# Nanobody mutations against a bacterial UspA domain-containing protein

Target: MKMIILAISTTRQSPKTVEYALETAKAQGAKLLGLFIVDPSLPDGIFAKLTDIGFIGDKPSEHLHQSILKEYENRATKRLMEICEMSKAKGLECETIIREGEFLKECLDVIKEKKADMVILTRAKRSYLSRFLFGSAVSELMKYAPCPVKVVEEN

Starting nanobody, numbered sequentially along its chain: QVQLVESGGGSVQPGGSLRLSCVVSGYTVSELPLGWFRQVPGKGLEWVSGIIDRFDETYYADSVKGRFTISQDNAKNTVYLQMNSLKPEDTAMYYCAALHIDFDTVSFPEYWGKGTQVTVSS

Structure prediction before any mutation:
Amino acid sequence: MKMIILAISTTRQSPKTVEYALETAKAQGAKLLGLFIVDPSLPDGIFAKLTDIGFIGDKPSEHLHQSILKEYENRATKRLMEICEMSKAKGLECETIIREGEFLKECLDVIKEKKADMVILTRAKRSYLSRFLFGSAVSELMKYAPCPVKVVEEN
Amino acid sequence: QVQLVESGGGSVQPGGSLRLSCVVSGYTVSELPLGWFRQVPGKGLEWVSGIIDRFDETYYADSVKGRFTISQDNAKNTVYLQMNSLKPEDTAMYYCAALHIDFDTVSFPEYWGKGTQVTVSS
């Protein structure tokens, strides 16, 4: 059975990307793997903004750091479960994976581990991880991935 | 749309107490980071206190630590600032503010109340 990875790094709906992934998996008789890659530096970005605005003073706590990361992971899990429910409603097999780490490395590792036949990415210009995906990471993924990579634009 | 309405300001002598309230509508206070800010006329905006109830976190500026307490009543969709041992330098317009944390964009749309005046004088 073919395997299509939907690699996401946003908790937003990404409706164009999800629709494309479901239609592609259905057309190919493929299993869908929802992959969420959590950037462990995400709390630092949130801290910088909260500190800049003044809501937390100038010294964020380790407790807040862990709370933010845990909240993001919880949202990731919920998002993947929603996608998997949509897949099953369309008669598709679905698997979910969450990884913490550098996007390129973790994505390539999962592609190789699962022997993926295709990887679908979302691009949302205002996502925290979209800054990395607009840089060299997408080019490197396309260069080194052992399968086709499709990037779907979100508005 | 999120709206914030402050109340509880007034005049008090040094050493007195006031309790400010900020009623939030259009969203649930347990989902937003909230804070109190103040401004003396002719001066910049100064952060006073913050609360992120979802993470059980509260924060205070050094100038108010031990005197001010921020708290939240989720049933009333209200955040409070208990101000004790007030000093003349606490005289300011006090504003309630809220952030929506967008984890995907790391952006923080800000929502502000219109303020409530606190005056501490002999």

All structures and binding outcomes here are computed, not measured.

## Trial 1: Y59L

How does Y59L affect complex formation?

Prediction: Complex formation is disfavoured. Tyr59, in the binder's CDR2, packs against target Ile56. Leucine yields no reliable pose, perhaps because it lacks tyrosine's reach and flat face. The starting design remains the running best.

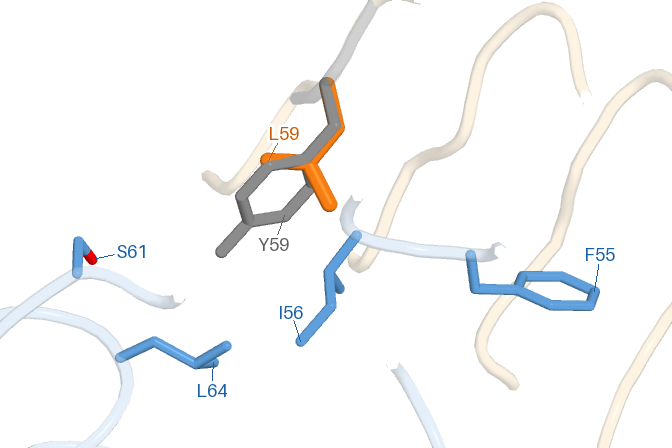
Y59L overlaid on the earlier pose near target Phe55 and Ile56, with the old side chain gray, the new orange and the target blue. Each close-up shows one of several predicted models, with close polar atoms joined by dashes; a bond that most other predictions lack is treated as absent in the text.

## Trial 2: L34F, G35Y, Y59F

Would binding suffer with L34F, G35Y and Y59F?

Prediction: Yes, it would. CDR1 residues Leu34 and Gly35 only graze target Phe55. Two added rings may crowd this spot, while Phe59 lacks tyrosine's hydroxyl, but no dependable pose emerges to separate these effects. None is kept.

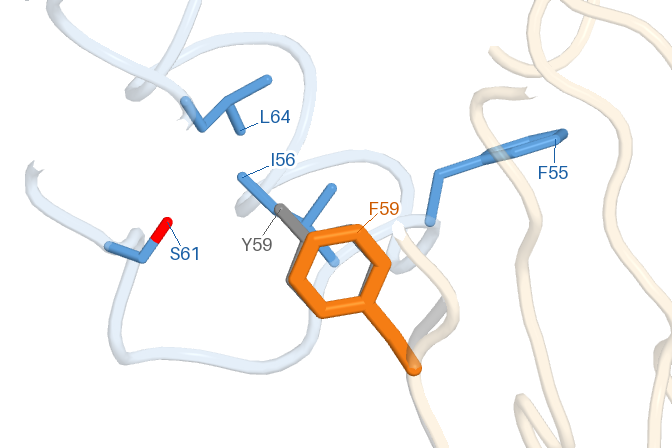
Y59F overlaid on the earlier pose near target Phe55 and Ile56.

## Trial 3: E57H, T105Y, F108L

What is the expected effect of E57H, T105Y and F108L?

Prediction: They diminish binding and are dropped. Beforehand, CDR2's Glu57 hydrogen-bonds to target His63 and Leu64. In CDR3, Thr105 has only marginal contacts, and Phe108 rests on target Ile46 and Lys49. The variant cannot be placed confidently, leaving the cause open.

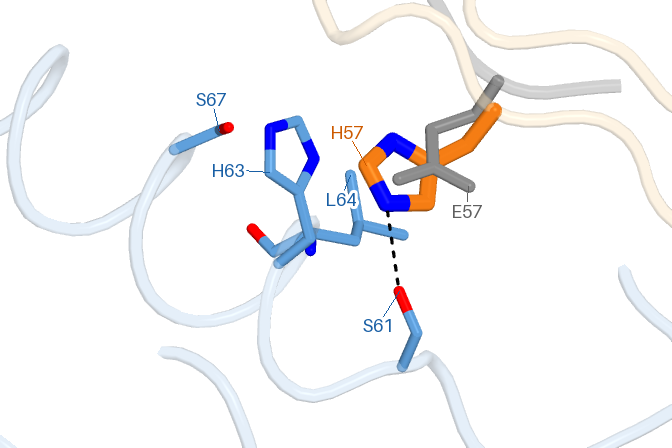
E57H near target His63 and Leu64.

## Trial 4: A97F

What does A97F do to complex formation?

Prediction: Complex formation is strongly favoured. Ala97, at the base of CDR3, scarcely reaches target Phe55, whereas phenylalanine packs against both Ile53 and Phe55. The ring probably fills a hydrophobic gap, outweighing contacts lost by framework residues Phe37 and Trp47. This becomes the running best.

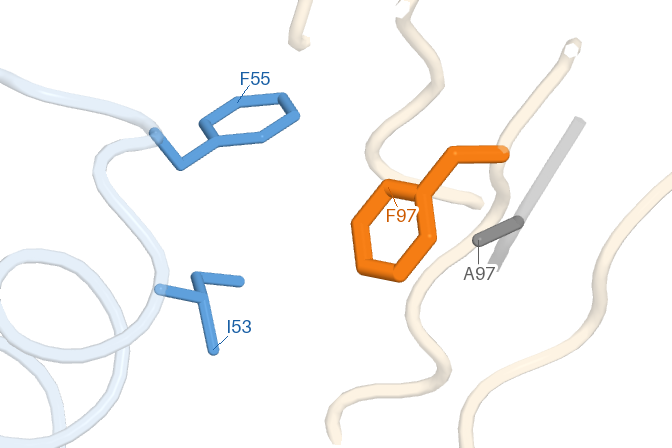
A97F beside target Ile53 and Phe55.

## Trial 5: R54K, E57M, E110K

Would R54K, E57M and E110K harm binding?

Prediction: Yes, binding would suffer. In CDR2, Lys54 preserves the salt bridge to target Glu71 but lies near the like-charged Arg75, and Met57 keeps glutamate's packing without its hydrogen bonds. In CDR3, Lys110 forfeits a salt bridge to target Lys49. Poorer charge matching may explain the decline. All three are discarded.

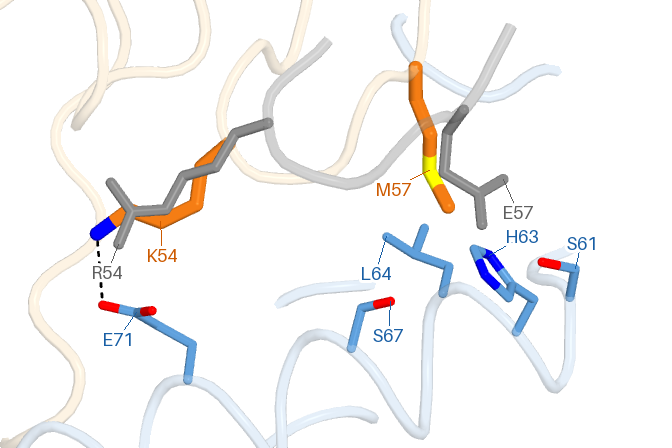
E57M and R54K near target His63, Leu64 and Glu71.

## Trial 6: E57L

In brief, how should E57L affect binding?

Prediction: Essentially no effect is expected. Leucine gives up hydrogen bonds to target Ser61, His63 and the Leu64 backbone, yet still packs on His63 and Leu64. Those bonds therefore seem dispensable. The running best is unchanged.

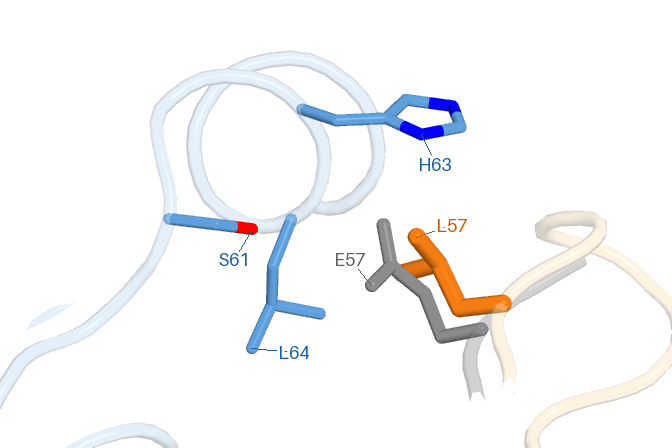
E57L near target Ser61, His63 and Leu64.

## Trial 7: E31D, L34F, G35A

How does complex formation respond to E31D, L34F and G35A?

Prediction: It is favoured. Within CDR1, position 31 makes no lasting contact and position 34 still only brushes target Phe55. Ala35's added methyl now packs on that ring, though binder Phe97 loses its contact there. A snugger fit is plausible, but no mutation is tested alone. All three join the running best.

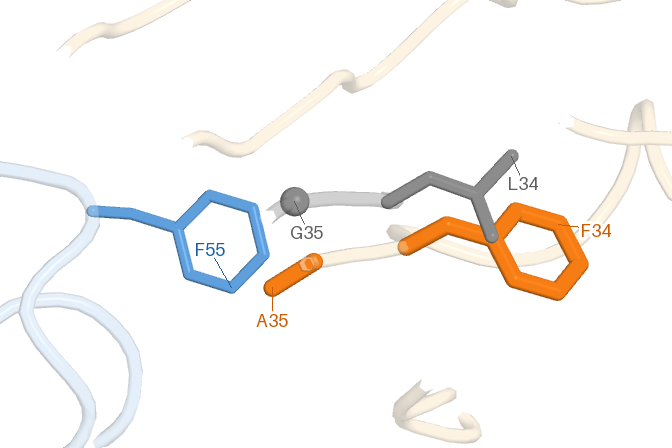
G35A and L34F beside target Phe55.

## Trial 8: S30G

If S30G were made, would binding suffer?

Prediction: No, it would hold about steady. Neither serine nor glycine at this CDR1 position engages the target consistently, which may be why the side chain matters little. Ser30 stays.

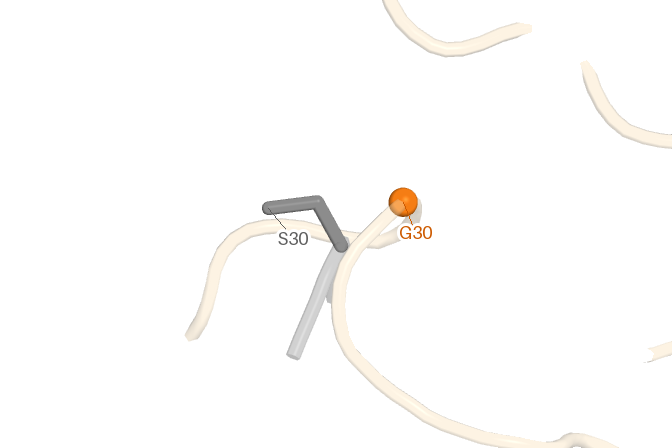
S30G, with no target residue close enough to draw.

## Trial 9: I52L, L99F, D104L, F108N

What should we expect from I52L, L99F, D104L and F108N?

Prediction: Greatly diminished binding, so none is kept. CDR2's Ile52 packs on target Leu50 and Phe55. In CDR3, Leu99 and Phe108 lie against the target helix around Lys49, while Asp104 hydrogen-bonds to the Thr10–Arg12 loop. No reliable pose remains. Leucine's side chain cannot form those bonds and asparagine offers little hydrophobic surface, so either could contribute.

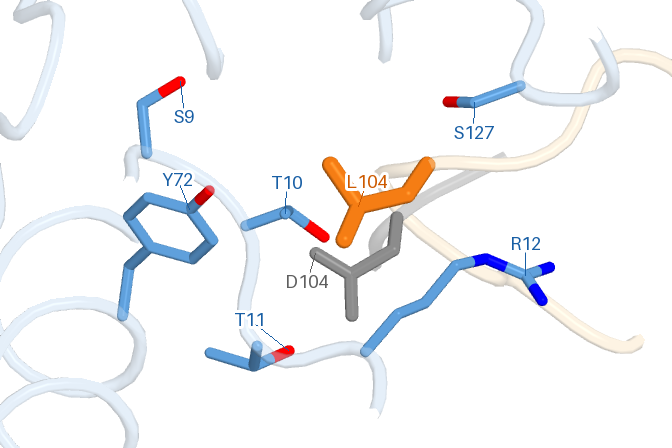
D104L near target Thr10, Thr11 and Arg12.

## Trial 10: I52W, I101E, V106K

How do I52W, I101E and V106K influence complex formation?

Prediction: It is strongly disfavoured. Trp52 reaches target Ile46 and Ile68 and keeps Leu50, but leaves Phe55. In CDR3, Glu101 trades packing on target Ile46 for a salt bridge to Arg75, and Lys106 leaves Tyr128 for Leu42 and a bridge to Asp39. The new ion pairs may not repay the cost of placing charges beside hydrophobic surface. The set is rejected.

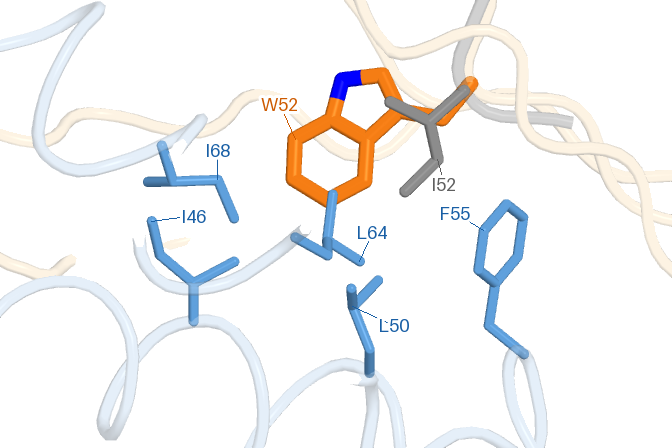
I52W among target Ile46, Leu50, Phe55 and Ile68.

## Trial 11: A35W, I52F, E57Q, V106Y

Would binding suffer under A35W, I52F, E57Q and V106Y?

Prediction: Yes, severely. Trp35 adds contact with target Ile53, and Tyr106 hydrogen-bonds to the target Leu42 backbone. However, Phe52 loses target Leu50, Gln57 retains only packing on Leu64, and binder Pro33 and Trp47 also shed contacts. Three larger rings may push the surfaces out of register. Nothing carries forward.

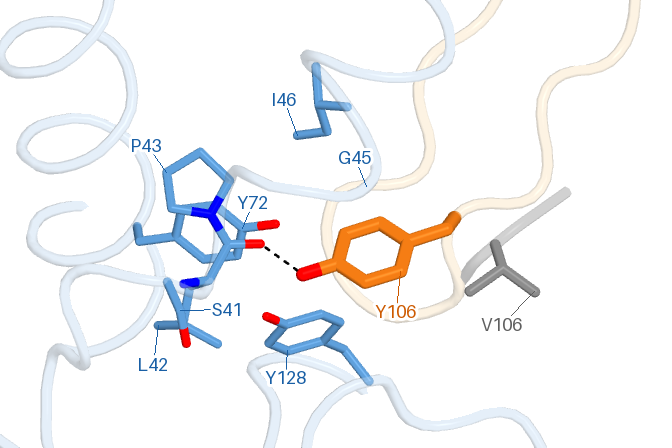
V106Y near target Leu42, Gly45 and Tyr128.

## Trial 12: P33A, L99S, D104T, T105P

What effect is expected from P33A, L99S, D104T and T105P?

Prediction: Binding weakens sharply, and the running best stands. The mutations shrink CDR1's Pro33 and CDR3's Leu99, which pack on target Phe55 and Ile53 respectively. They also remove Asp104's carboxylate and put a rigid proline where Thr105 meets target Arg126. With no trustworthy pose, lost packing, lost hydrogen bonds and loop distortion all remain possible causes.

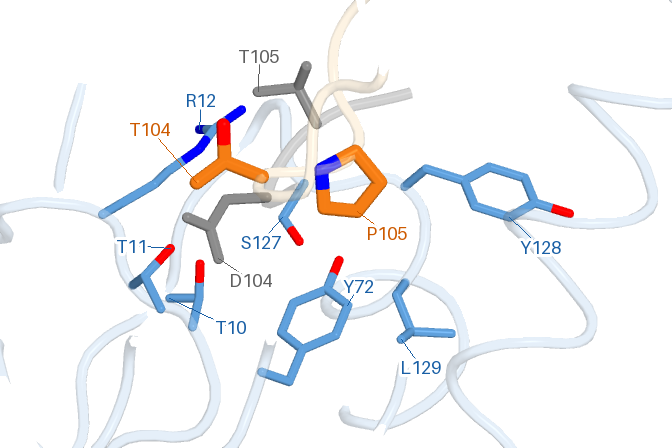
D104T and T105P near target Thr11, Arg12 and Tyr128.

## Trial 13: I51L, F55I, S107D, F108S

What happens to complex formation with I51L, F55I, S107D and F108S?

Prediction: It is heavily disfavoured. Positions 51 and 107 have little contact before or after. The binder's own Phe55, in CDR2, spans target Leu64, Ser67, Ile68 and Glu71, whereas isoleucine reaches only His63 and Leu64. Ser108 gives up nearly all of Phe108's helix contacts. Losing two broad rings is the likeliest explanation, and all four mutations are dropped.

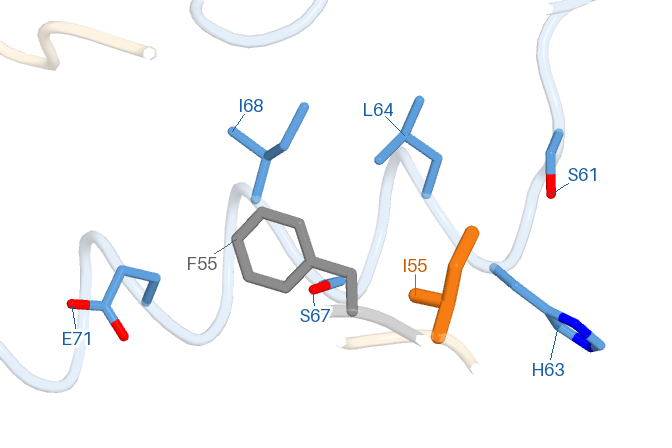
F55I near target Leu64, Ser67, Ile68 and Glu71.

## Trial 14: D56N

Would D56N cost any binding?

Prediction: No, it would stay much the same. CDR2's Asp56 just skims target His63, and asparagine makes no steady contact, so the charge appears unimportant. Asp56 is retained.

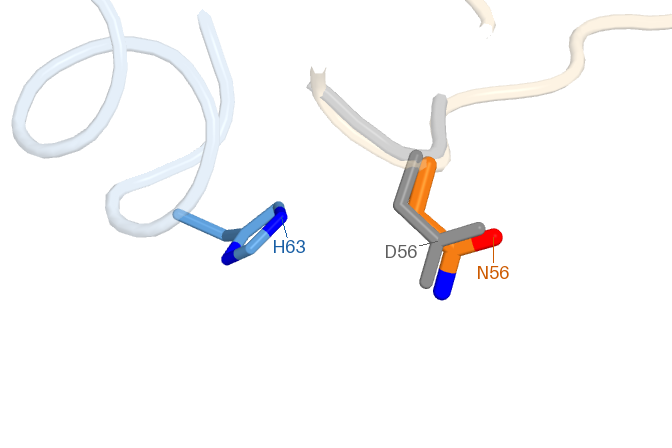
D56N near target His63.

## Trial 15: S30G, D53E, E57L, P109H

Briefly, what should S30G, D53E, E57L and P109H do to binding?

Prediction: They enhance it, giving a new running best. Positions 30, 53 and 109 make no persistent contact before or after. Leu57 exchanges glutamate's hydrogen bonds for packing on target Lys59, keeping Leu64. Framework Lys65 gains a salt bridge to target Asp58, while Ala35 loses its packing on target Phe55. S30G and E57L were each neutral alone in earlier designs, and the contacts do not reveal which mutation helps.

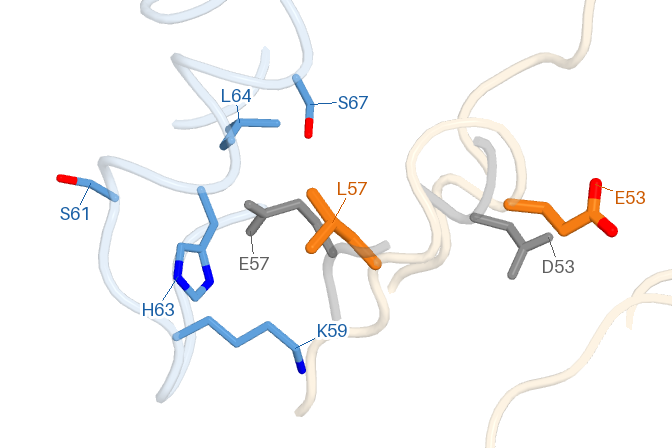
E57L and D53E, with target Lys59, His63 and Leu64.

## Trial 16: L57D

How does L57D bear on complex formation?

Prediction: It is essentially unaffected. Aspartate replaces packing on target Lys59 and Leu64 with a salt bridge to Lys59 and hydrogen bonds to His63 and Ser67. Polar and nonpolar contacts seem roughly interchangeable here. Leu57 stays.

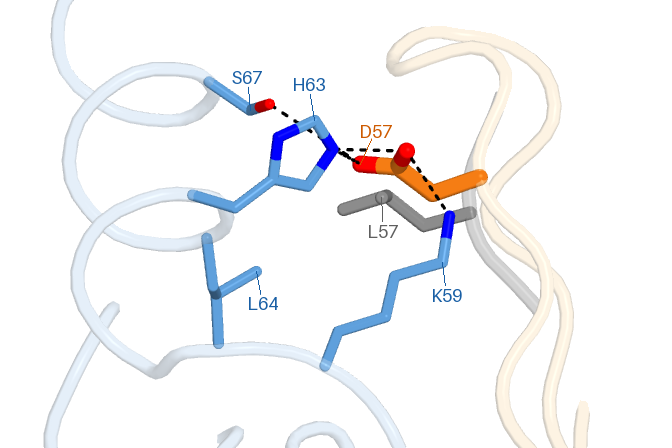
L57D near target Lys59, His63 and Ser67.

## The resulting design

The overall best comes from trial 15 and carries S30G, E31D, L34F, G35A, D53E, E57L, A97F and P109H. Its interface is modelled with confidence, and it is predicted to bind far better than the start.

Sequence: QVQLVESGGGSVQPGGSLRLSCVVSGYTVGDLPFAWFRQVPGKGLEWVSGIIERFDLTYYADSVKGRFTISQDNAKNTVYLQMNSLKPEDTAMYYCFALHIDFDTVSFHEYWGKGTQVTVSS

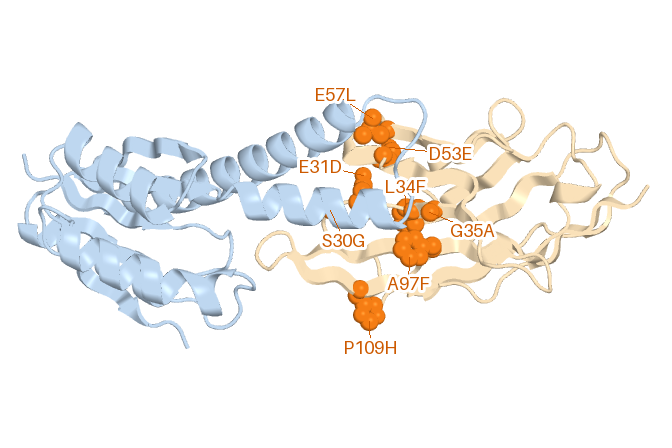
The whole final complex, with the target pale blue, the binder pale orange and side chains differing from the start as orange spheres.

## What this target wants

The predictions favour hydrophobic cover over the target stretch from Ile46 to Ile56. The clearest evidence is for phenylalanine at binder position 97, against target Ile53. Binder Pro33, Ile52, Tyr59, Leu99, Ile101, Val106 and Phe108 extend that cover, while binder Phe55 and Phe103 lay rings along the target helix around Glu71.

The favoured design's polar anchors are binder Asp104 at target Thr11, and salt bridges from binder Arg54, Lys65 and Glu110 to target Glu71, Asp58 and Lys49 respectively. Position 57 accepts leucine or an acidic residue, and positions 30 and 56 appear tolerant.

The predictions argue against leucine at 59. With less certainty, since these mutations came in groups, they also discourage large rings at 35 and 52, charges at 101 and 106, lysine at 110, replacing Asp104, and shrinking the binder's rings at 55 and 108.